# Substitutions in a nanobody against a ParE-like toxin

The target is a bacterial ParE-like toxin domain-containing protein.

Target sequence: MNSRTTIQFRKLFADLPEQVQEQTRSAYRQFTKDPTHPSLRFKKVHPDLPIYSARISKNYRAVGQLDGDTIIWFWVGSHAEYDKLLGQL

Starting nanobody, numbered sequentially along the chain: QLQLVESGGGLVQPGGSLRLSCEASGSYFDIFFGAWYRQAPGKQRELVAWIGRSGWTLYADSVKGRFTISRDNAKNTVYLQMNSLRPEDTAIYYCAALELLSKDPAIHWGKGTPVTVSS

Predicted complex (target, then binder):
């Protein structure tokens, strides 16, 4: 499975605390190596649309769109913001 | 701010065709994905077709082979070509899009364009 990020994802990433930025980089590397790794909790989170989430840390999540065999990460943020995002989708 | 304007709906006979357009407008926006939903009276809104940023598509089983979603990124427009229309395709068709420039993304909806397929 191939992985890409959007400009919006990179803007959100730049606003994260430095420790969370490192956790995000670590999760991205793990996803590239093995997207099925249990720490990632990679799963579909929308009933109709190909929208997926992965775990960055206890309190942070990333969200992407599956586009063929490529996941396009478009969002990253706190778990509270993630719950709000999913409720809007 | 993102605004979606649908057009192209109307009355058509069974077997006919319509092309729906959804133009996204606003100062600085980029449609991350576009979708068409439809809602018939008394029924829940259902996904008809979806198109991702790279152009990958998904269709409801009921429209596969008859409907084609497409996008023109230069015009910020998503299209739904509807061929071989049937009476059961009668519904209000809604454009939906995800706006990418906010920390609080949400799906934006158009007001809908009615499609009636009848003799």
């Amino acid at each position: 499975m191939n992985s890409r990020t959007t400009i919006q994802f990179r803007k959100l990433f730049a606003d994260l605390p430095e420790q969370v930025q490192e956790q995000t980089r670590s999760a991205y590397r793990q996803f590239t190596k093995d997207p099925t790794h249990p720490s990632l909790r990679f799963k579909k989170v929308h009933p109709d649309l190909p929208i997926y989430s992965a775990r960055i840390s206890k309190n942070y999540r990333a969200v992407g769109q599956l586009d063929g065999d490529t996941i396009i990460w478009f969002w990253v943020g706190s778990h509270a913001e993630y719950d709000k995002l999913l409720g809007q989708l | 701010q993102l605004q979606l304007v649908e057009s192209g709906g109307g009355l058509v006979q069974p077997g006919g065709s319509l092309r729906l357009s959804c133009e996204a407008s606003g100062s600085y926006f980029d449609i991350f994905f576009g979708a068409w939903y439809r809602q018939a009276p008394g029924k829940q809104r259902e996904l008809v077709a979806w198109i991702g940023r790279s152009g990958w598509t998904l269709y409801a089983d009921s429209v596969k082979g008859r409907f084609t979603i497409s996008r023109d990124n230069a015009k910020n427009t998503v299209y739904l070509q509807m061929n071989s229309l049937r009476p059961e395709d009668t519904a209000i068709y809604y454009c939906a899009a995800l706006e990418l420039l906010s920390k609080d993304p949400a799906i934006h909806w158009g007001k809908g364009t009615p499609v009636t397929v009848s003799s």

All structures and binding effects here are computed, and only experiments could confirm them.

## Step 1: p.Ser54Lys, p.Leu98Phe, p.Ile107His

Together, p.Ser54Lys, p.Leu98Phe and p.Ile107His have a strongly negative predicted effect. In the starting binder, Ser54 of CDR2 hydrogen-bonds to target Asp67, while Leu98 and Ile107 of CDR3 rest against target Phe74 and Leu89, respectively. The variant cannot be placed reliably on the target, so its contacts offer no explanation. The starting design remains the parent sequence, the best so far.

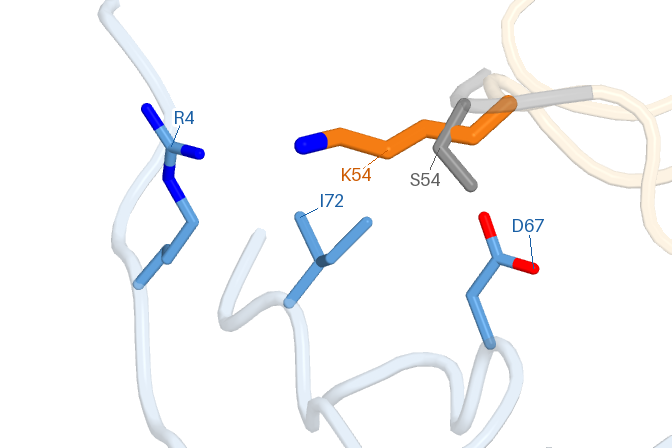
The p.Ser54Lys site, with the old side chain gray, the new one orange, and target Arg4, Asp67 and Ile72 blue. Only one of the repeated predictions is pictured each time, with dashes for its possible hydrogen bonds; some don't hold up in repeat predictions, and the text doesn't count them.

## Step 2: p.Ile107Lys

The predicted effect of p.Ile107Lys is negative. Lysine still reaches target Leu89, but framework Leu47 loses contact with target Asp48. A charged group is plausibly a poorer neighbor for leucine than the hydrocarbon it replaces. Isoleucine stays.

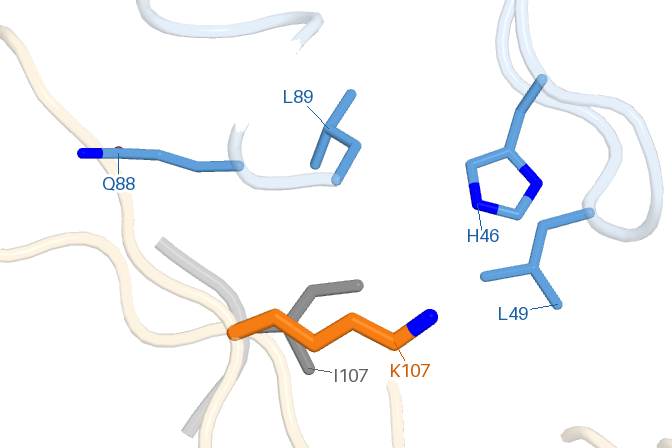
Substitution p.Ile107Lys beside target His46, Leu49, Gln88 and Leu89.

## Step 3: p.Ile107Leu

With p.Ile107Leu, the predicted effect is neutral. Leucine keeps the contact with target Leu89 and adds target Leu49, while binder Phe33 gains target Ile51. The additions bring no clear benefit, suggesting that either aliphatic isomer serves here. The parent sequence is unchanged.

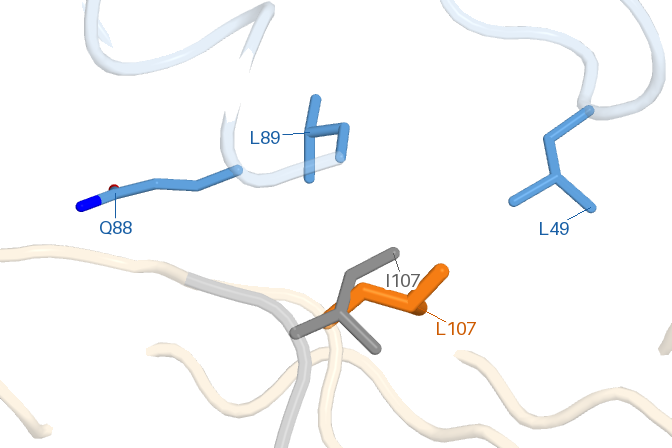
Substitution p.Ile107Leu with target Leu49, Gln88 and Leu89.

## Step 4: p.Leu100Ile, p.Leu101Phe, p.Pro105Leu

Combining p.Leu100Ile, p.Leu101Phe and p.Pro105Leu in CDR3 gives a negative predicted effect. Both original leucines graze target Gln8, and the proline ring lies against target Trp75 and Leu85. No dependable binding geometry emerges for the variant, leaving the cause unresolved. None is retained.

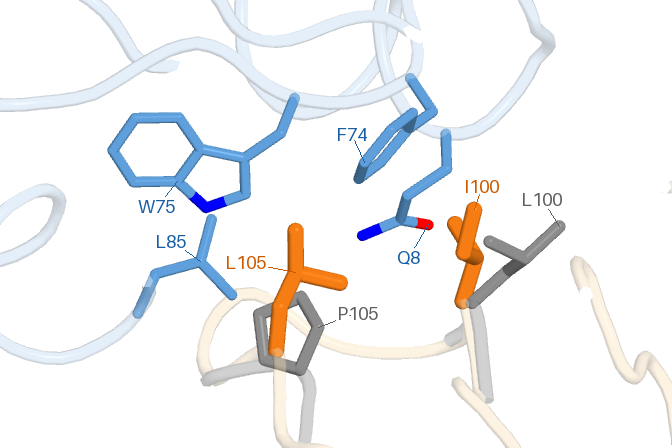
Substitutions p.Pro105Leu and p.Leu100Ile near target Gln8, Phe74, Trp75 and Leu85.

## Step 5: p.Trp56Asn

In CDR2, p.Trp56Asn has a positive predicted effect. Tryptophan leans on Gly68 in a target loop, whereas asparagine hydrogen-bonds to the adjacent Asp67. A small amide that can donate to a carboxylate appears to suit this polar spot better than a bulky ring. The variant becomes the parent sequence.

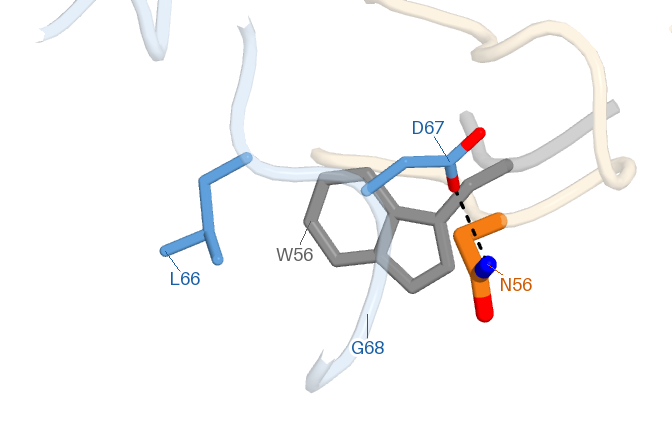
Substitution p.Trp56Asn alongside target Leu66, Asp67 and Gly68.

## Step 6: p.Phe32Leu, p.Gly52Ser, p.Ser102Asp

For p.Phe32Leu, p.Gly52Ser and p.Ser102Asp, the joint predicted effect is positive. In CDR1, residue 32 stays against target Gln65 but exchanges target Ile72 for Phe74. Binder Ser52 hydrogen-bonds to target Asp67, which glycine only brushes. Binder Asp102 trades a backbone hydrogen bond with target Gln8 for a salt bridge with Lys11 on the same helix.

Elsewhere, binder Leu100 settles against target Thr6 and Gln8, while hydrogen bonds from binder Tyr37 to target Asp48 and from the binder's Arg53 backbone to target Asp67 disappear. The added hydroxyl and complementary charge may outweigh these losses, although no substitution can be credited alone. All three are carried forward.

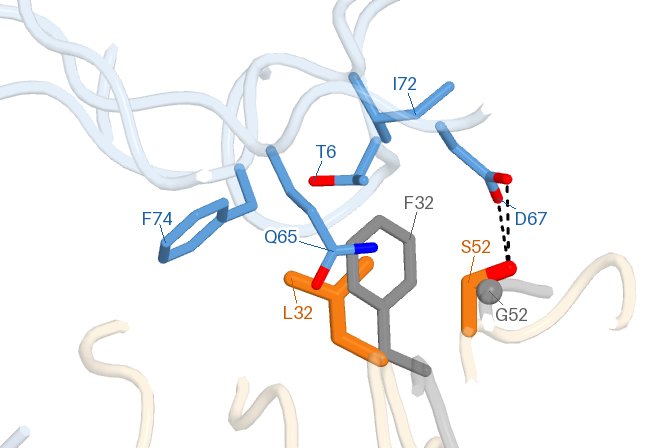
Substitutions p.Phe32Leu and p.Gly52Ser with target Thr6, Gln65, Asp67, Ile72 and Phe74.

## Step 7: p.Trp50Ile

A strongly negative predicted effect follows p.Trp50Ile. This CDR2 tryptophan spans target Leu49, Pro50 and Gln65; isoleucine reaches only Leu49. Binder Leu47 and Leu58 also lose their respective contacts with target Leu49 and Pro50. The broad indole probably both covers this surface and supports neighboring packing. Tryptophan is kept.

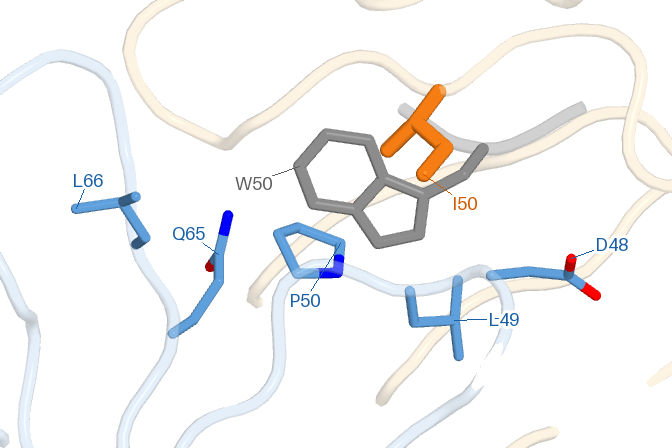
Substitution p.Trp50Ile facing target Asp48, Leu49, Pro50, Gln65 and Leu66.

## Step 8: p.Asp30Gln, p.Leu98Tyr, p.Leu101His

The predicted effect of p.Asp30Gln, p.Leu98Tyr and p.Leu101His is markedly negative. Binder residue 30 loses its hydrogen bond to target Gln8, which residue 101 still only skims. Binder Tyr98 hydrogen-bonds to that glutamine and retains target Phe74, but gives up target Leu89. Although binder Phe33 gains target Ile51, binder Leu100 and Pro105 both come away from Phe74. Tyrosine may crowd the packing around that ring, but its role is not isolated. The set is discarded.

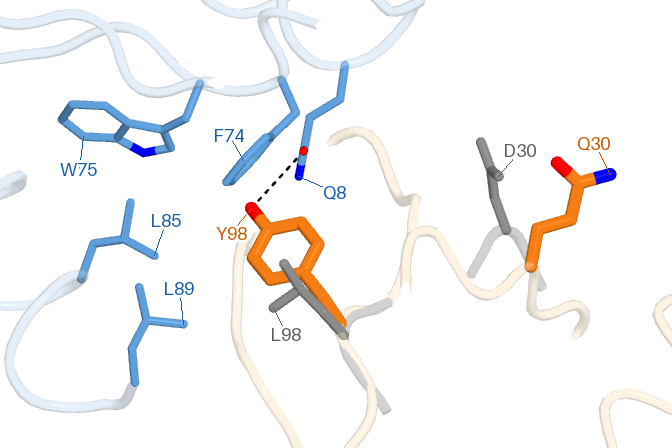
Substitutions p.Leu98Tyr and p.Asp30Gln among target Gln8, Phe74, Trp75, Leu85 and Leu89.

## Step 9: p.Leu32Asp, p.Pro105Ala, p.Ile107Leu

Introducing p.Leu32Asp, p.Pro105Ala and p.Ile107Leu has a negative predicted effect. Binder Asp32 hydrogen-bonds to target Gln65, replacing leucine's packing against Gln65 and Phe74. Alanine keeps target Phe74 but lacks proline's reach to Trp75 and Leu85. Binder residue 107 goes from resting on target Gln88 to grazing it, Leu49 and Leu89. Reduced nonpolar contact is a likely cost, and the parent sequence stands.

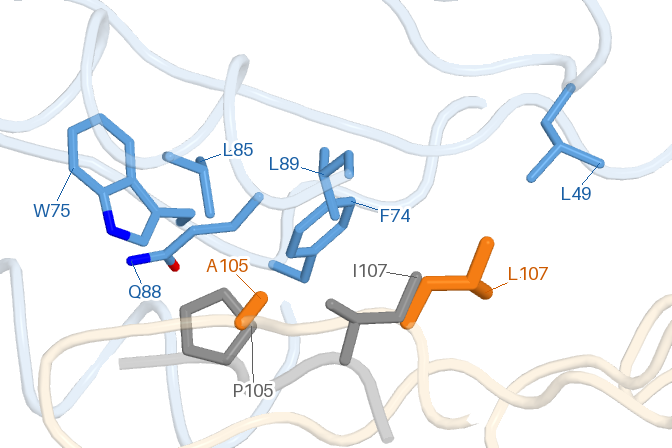
Substitutions p.Pro105Ala and p.Ile107Leu with target Leu49, Phe74, Trp75, Leu85, Gln88 and Leu89.

## Step 10: p.Gly34Asn, p.Leu101Gly, p.Ile107Leu

Together, p.Gly34Asn, p.Leu101Gly and p.Ile107Leu yield a positive predicted effect. Binder residue 34 has no persistent target contact before or after, and Leu107 only brushes target Gln88 and Leu89, where isoleucine rests on Gln88. Binder Gly101 turns a marginal contact with target Gln8 into a backbone hydrogen bond, and binder Lys103 comes to lie against target Lys11. Glycine's flexibility may help CDR3 fit the helix, though the contributions cannot be separated. All three enter the parent sequence.

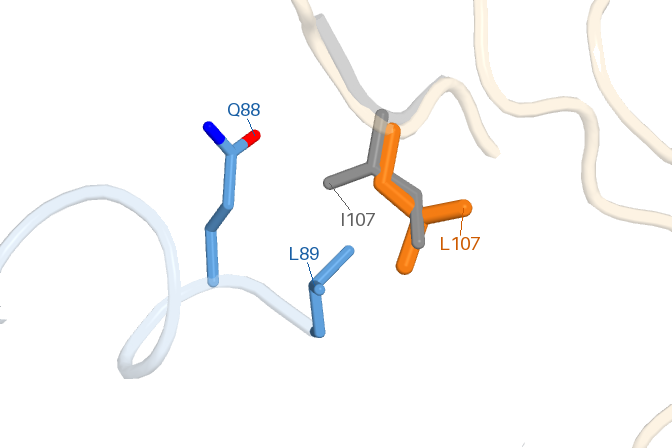
Substitution p.Ile107Leu next to target Gln88 and Leu89.

## Step 11: p.Phe29Asp, p.Pro105Ala, p.Ala106Ile

The combination of p.Phe29Asp, p.Pro105Ala and p.Ala106Ile is about neutral in predicted effect. Binder residue 29 still lacks a steady partner, and residue 106 still skims target Gln88. Binder Ala105 preserves proline's contact with target Phe74 and backbone hydrogen bond to Gln88, but loses Trp75 and Leu85. Binder Leu107 gains packing against Gln88 as binder Lys103 loses it against target Lys11 and Leu12. The contacts do not explain why these losses are tolerated. Nothing is carried forward.

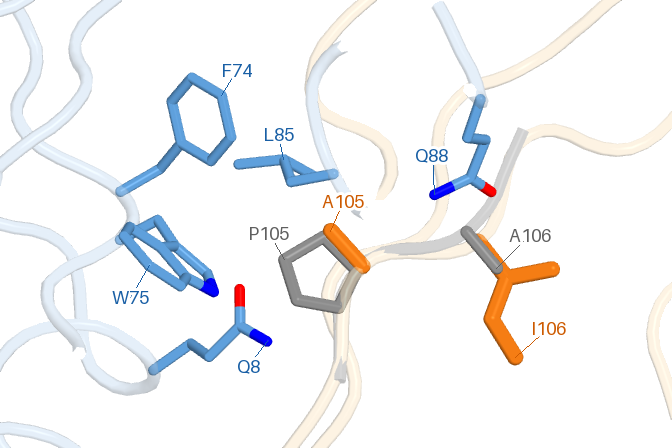
Substitutions p.Pro105Ala and p.Ala106Ile near target Gln8, Phe74, Trp75, Leu85 and Gln88.

## Step 12: p.Asp30Gly, p.Leu58Met, p.Leu107Val

With p.Asp30Gly, p.Leu58Met and p.Leu107Val, the predicted effect is negative. Glycine drops a faint contact with target Gln8, methionine loses leucine's hold on target Pro50, and valine sits more closely against target Leu89. Binder Leu47 and Trp50 both leave target Leu49, and Trp50 also leaves target Gln65. This loosening may outweigh new contacts from binder Leu32, Phe33 and Tyr37 to target Ile72, Ile51 and Asp48, respectively. The parent sequence is retained.

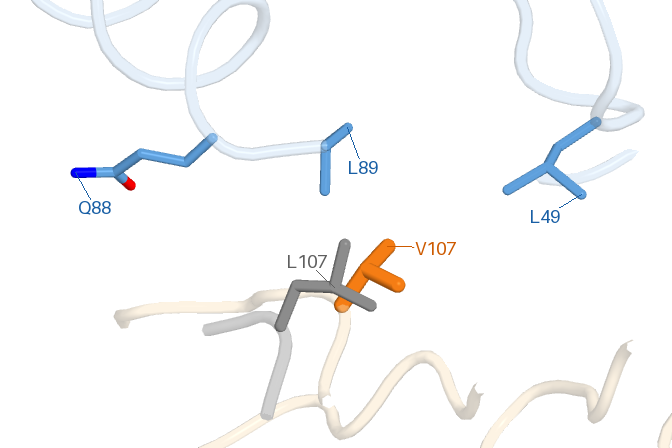
Substitution p.Leu107Val beside target Leu49, Gln88 and Leu89.

## Step 13: p.Leu100Ile

On its own, p.Leu100Ile has a negative predicted effect. Both isomers contact target Thr6, Gln8 and Phe74, but binder Lys103 no longer rests against target Lys11. Branching next to the backbone may shift CDR3, a cost the unchanged local partners would not reveal. Leucine stays.

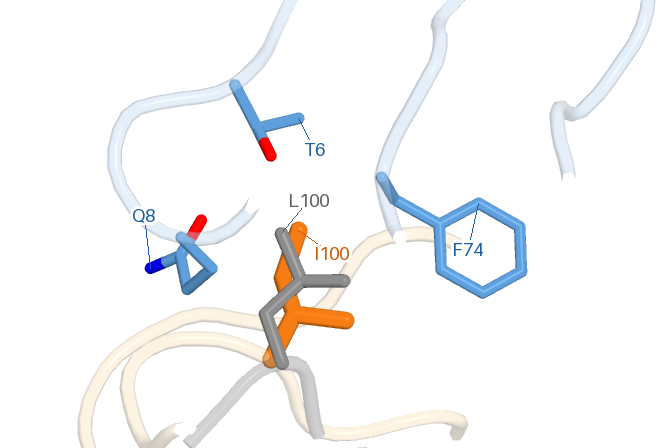
Substitution p.Leu100Ile with target Thr6, Gln8 and Phe74.

## Step 14: p.Leu100His

For p.Leu100His, the predicted effect is also negative. Histidine loses target Thr6 but keeps Gln8 and Phe74, adding backbone-mediated hydrogen bonds with both. Meanwhile, binder Gly101 loses its bond to Gln8, and binder Lys103 again parts from target Lys11. Leucine's shape seems to support the surrounding loop better than either replacement, and it is kept.

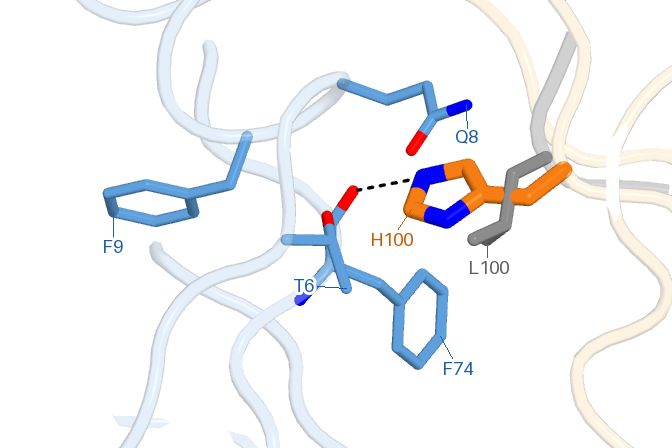
Substitution p.Leu100His among target Thr6, Gln8, Phe9 and Phe74.

## Step 15: p.Leu58Val, p.Leu98Ile, p.Leu107Ile

Making p.Leu58Val, p.Leu98Ile and p.Leu107Ile together produces a strongly negative predicted effect. Binder residue 58 loses target Pro50, residue 98 moves from target Phe74 to Leu89, and residue 107 keeps only its light touch on target Gln88. Binder Leu47, Trp50 and Lys103 lose target Leu49, Gln65 and Lys11, respectively, while binder Phe33 gains target Ile51. The changed shapes appear to disturb several patches despite remaining hydrophobic. None is adopted.

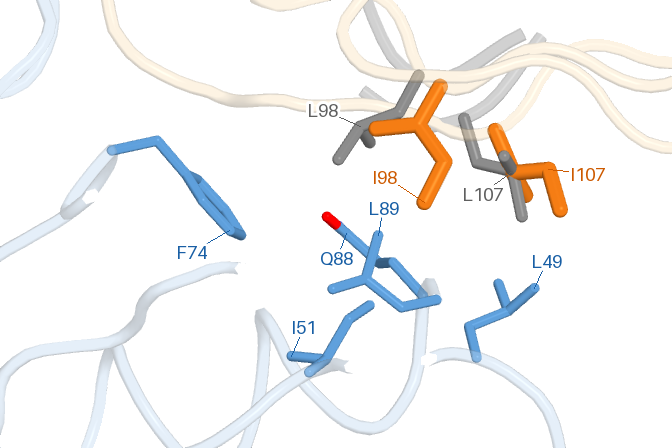
Substitutions p.Leu98Ile and p.Leu107Ile with target Leu49, Ile51, Phe74, Gln88 and Leu89.

## Step 16: p.Asp30Ser, p.Ser54Thr, p.Leu58Ile

The predicted effect of p.Asp30Ser, p.Ser54Thr and p.Leu58Ile is negligible. Binder residue 30 still grazes target Gln8, threonine keeps the hydrogen bond to target Asp67 and adds packing there, and isoleucine maintains contact with target Pro50. Preserved interactions probably account for the tolerance. The parent sequence is unchanged.

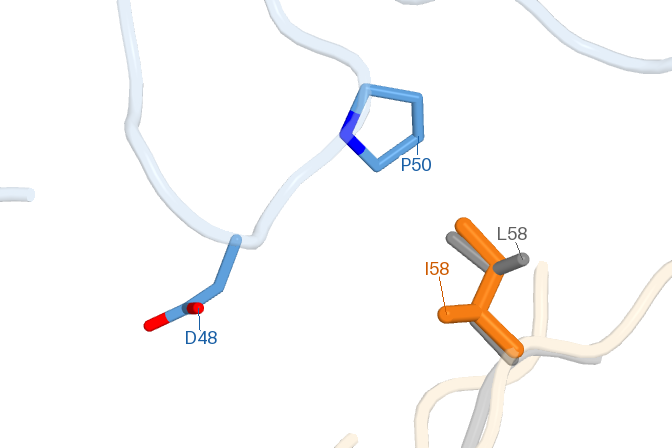
Substitution p.Leu58Ile beside target Asp48 and Pro50.

## The resulting design

The best design comes from step 10 and carries p.Phe32Leu, p.Gly34Asn, p.Gly52Ser, p.Trp56Asn, p.Leu101Gly, p.Ser102Asp and p.Ile107Leu. Their predicted effect relative to the start is strongly positive, and the interface is modelled with confidence.

Final sequence: QLQLVESGGGLVQPGGSLRLSCEASGSYFDILFNAWYRQAPGKQRELVAWISRSGNTLYADSVKGRFTISRDNAKNTVYLQMNSLRPEDTAIYYCAALELGDKDPALHWGKGTPVTVSS

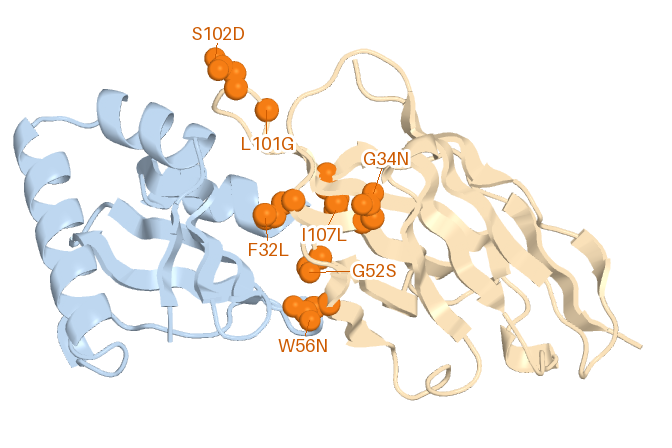
The whole final complex, with the target pale blue, the binder pale orange and side chains that differ from the start as orange spheres.

## What the predictions favor

Around target Asp67, the predictions favor small hydrogen-bond donors: binder Ser52, Ser54 (or threonine) and Asn56, of which only Asn56 shows a benefit in isolation. The target's Leu49–Pro50 loop calls for the broad ring of binder Trp50, flanked by Leu47 and by leucine or isoleucine at 58.

Target Phe74 is best surrounded by aliphatic side chains, namely binder Leu32, Leu98, Leu100 and Pro105, although alanine at 105 is tolerated in one combination. Along the nearby target helix, the favored design pairs the binder's Gly101 backbone with Gln8, and uses binder Asp102 and Lys103 for salt bridges to target Lys11 and Asp15.

The predictions argue against isoleucine at binder position 50, isoleucine or histidine at 100, and lysine at 107. Replacing Leu98, or placing methionine or valine at 58, also looks unfavorable, though only combined substitutions support this. Even an exchange between isomers can cost predicted binding, so side-chain shape deserves as much attention as hydrophobicity.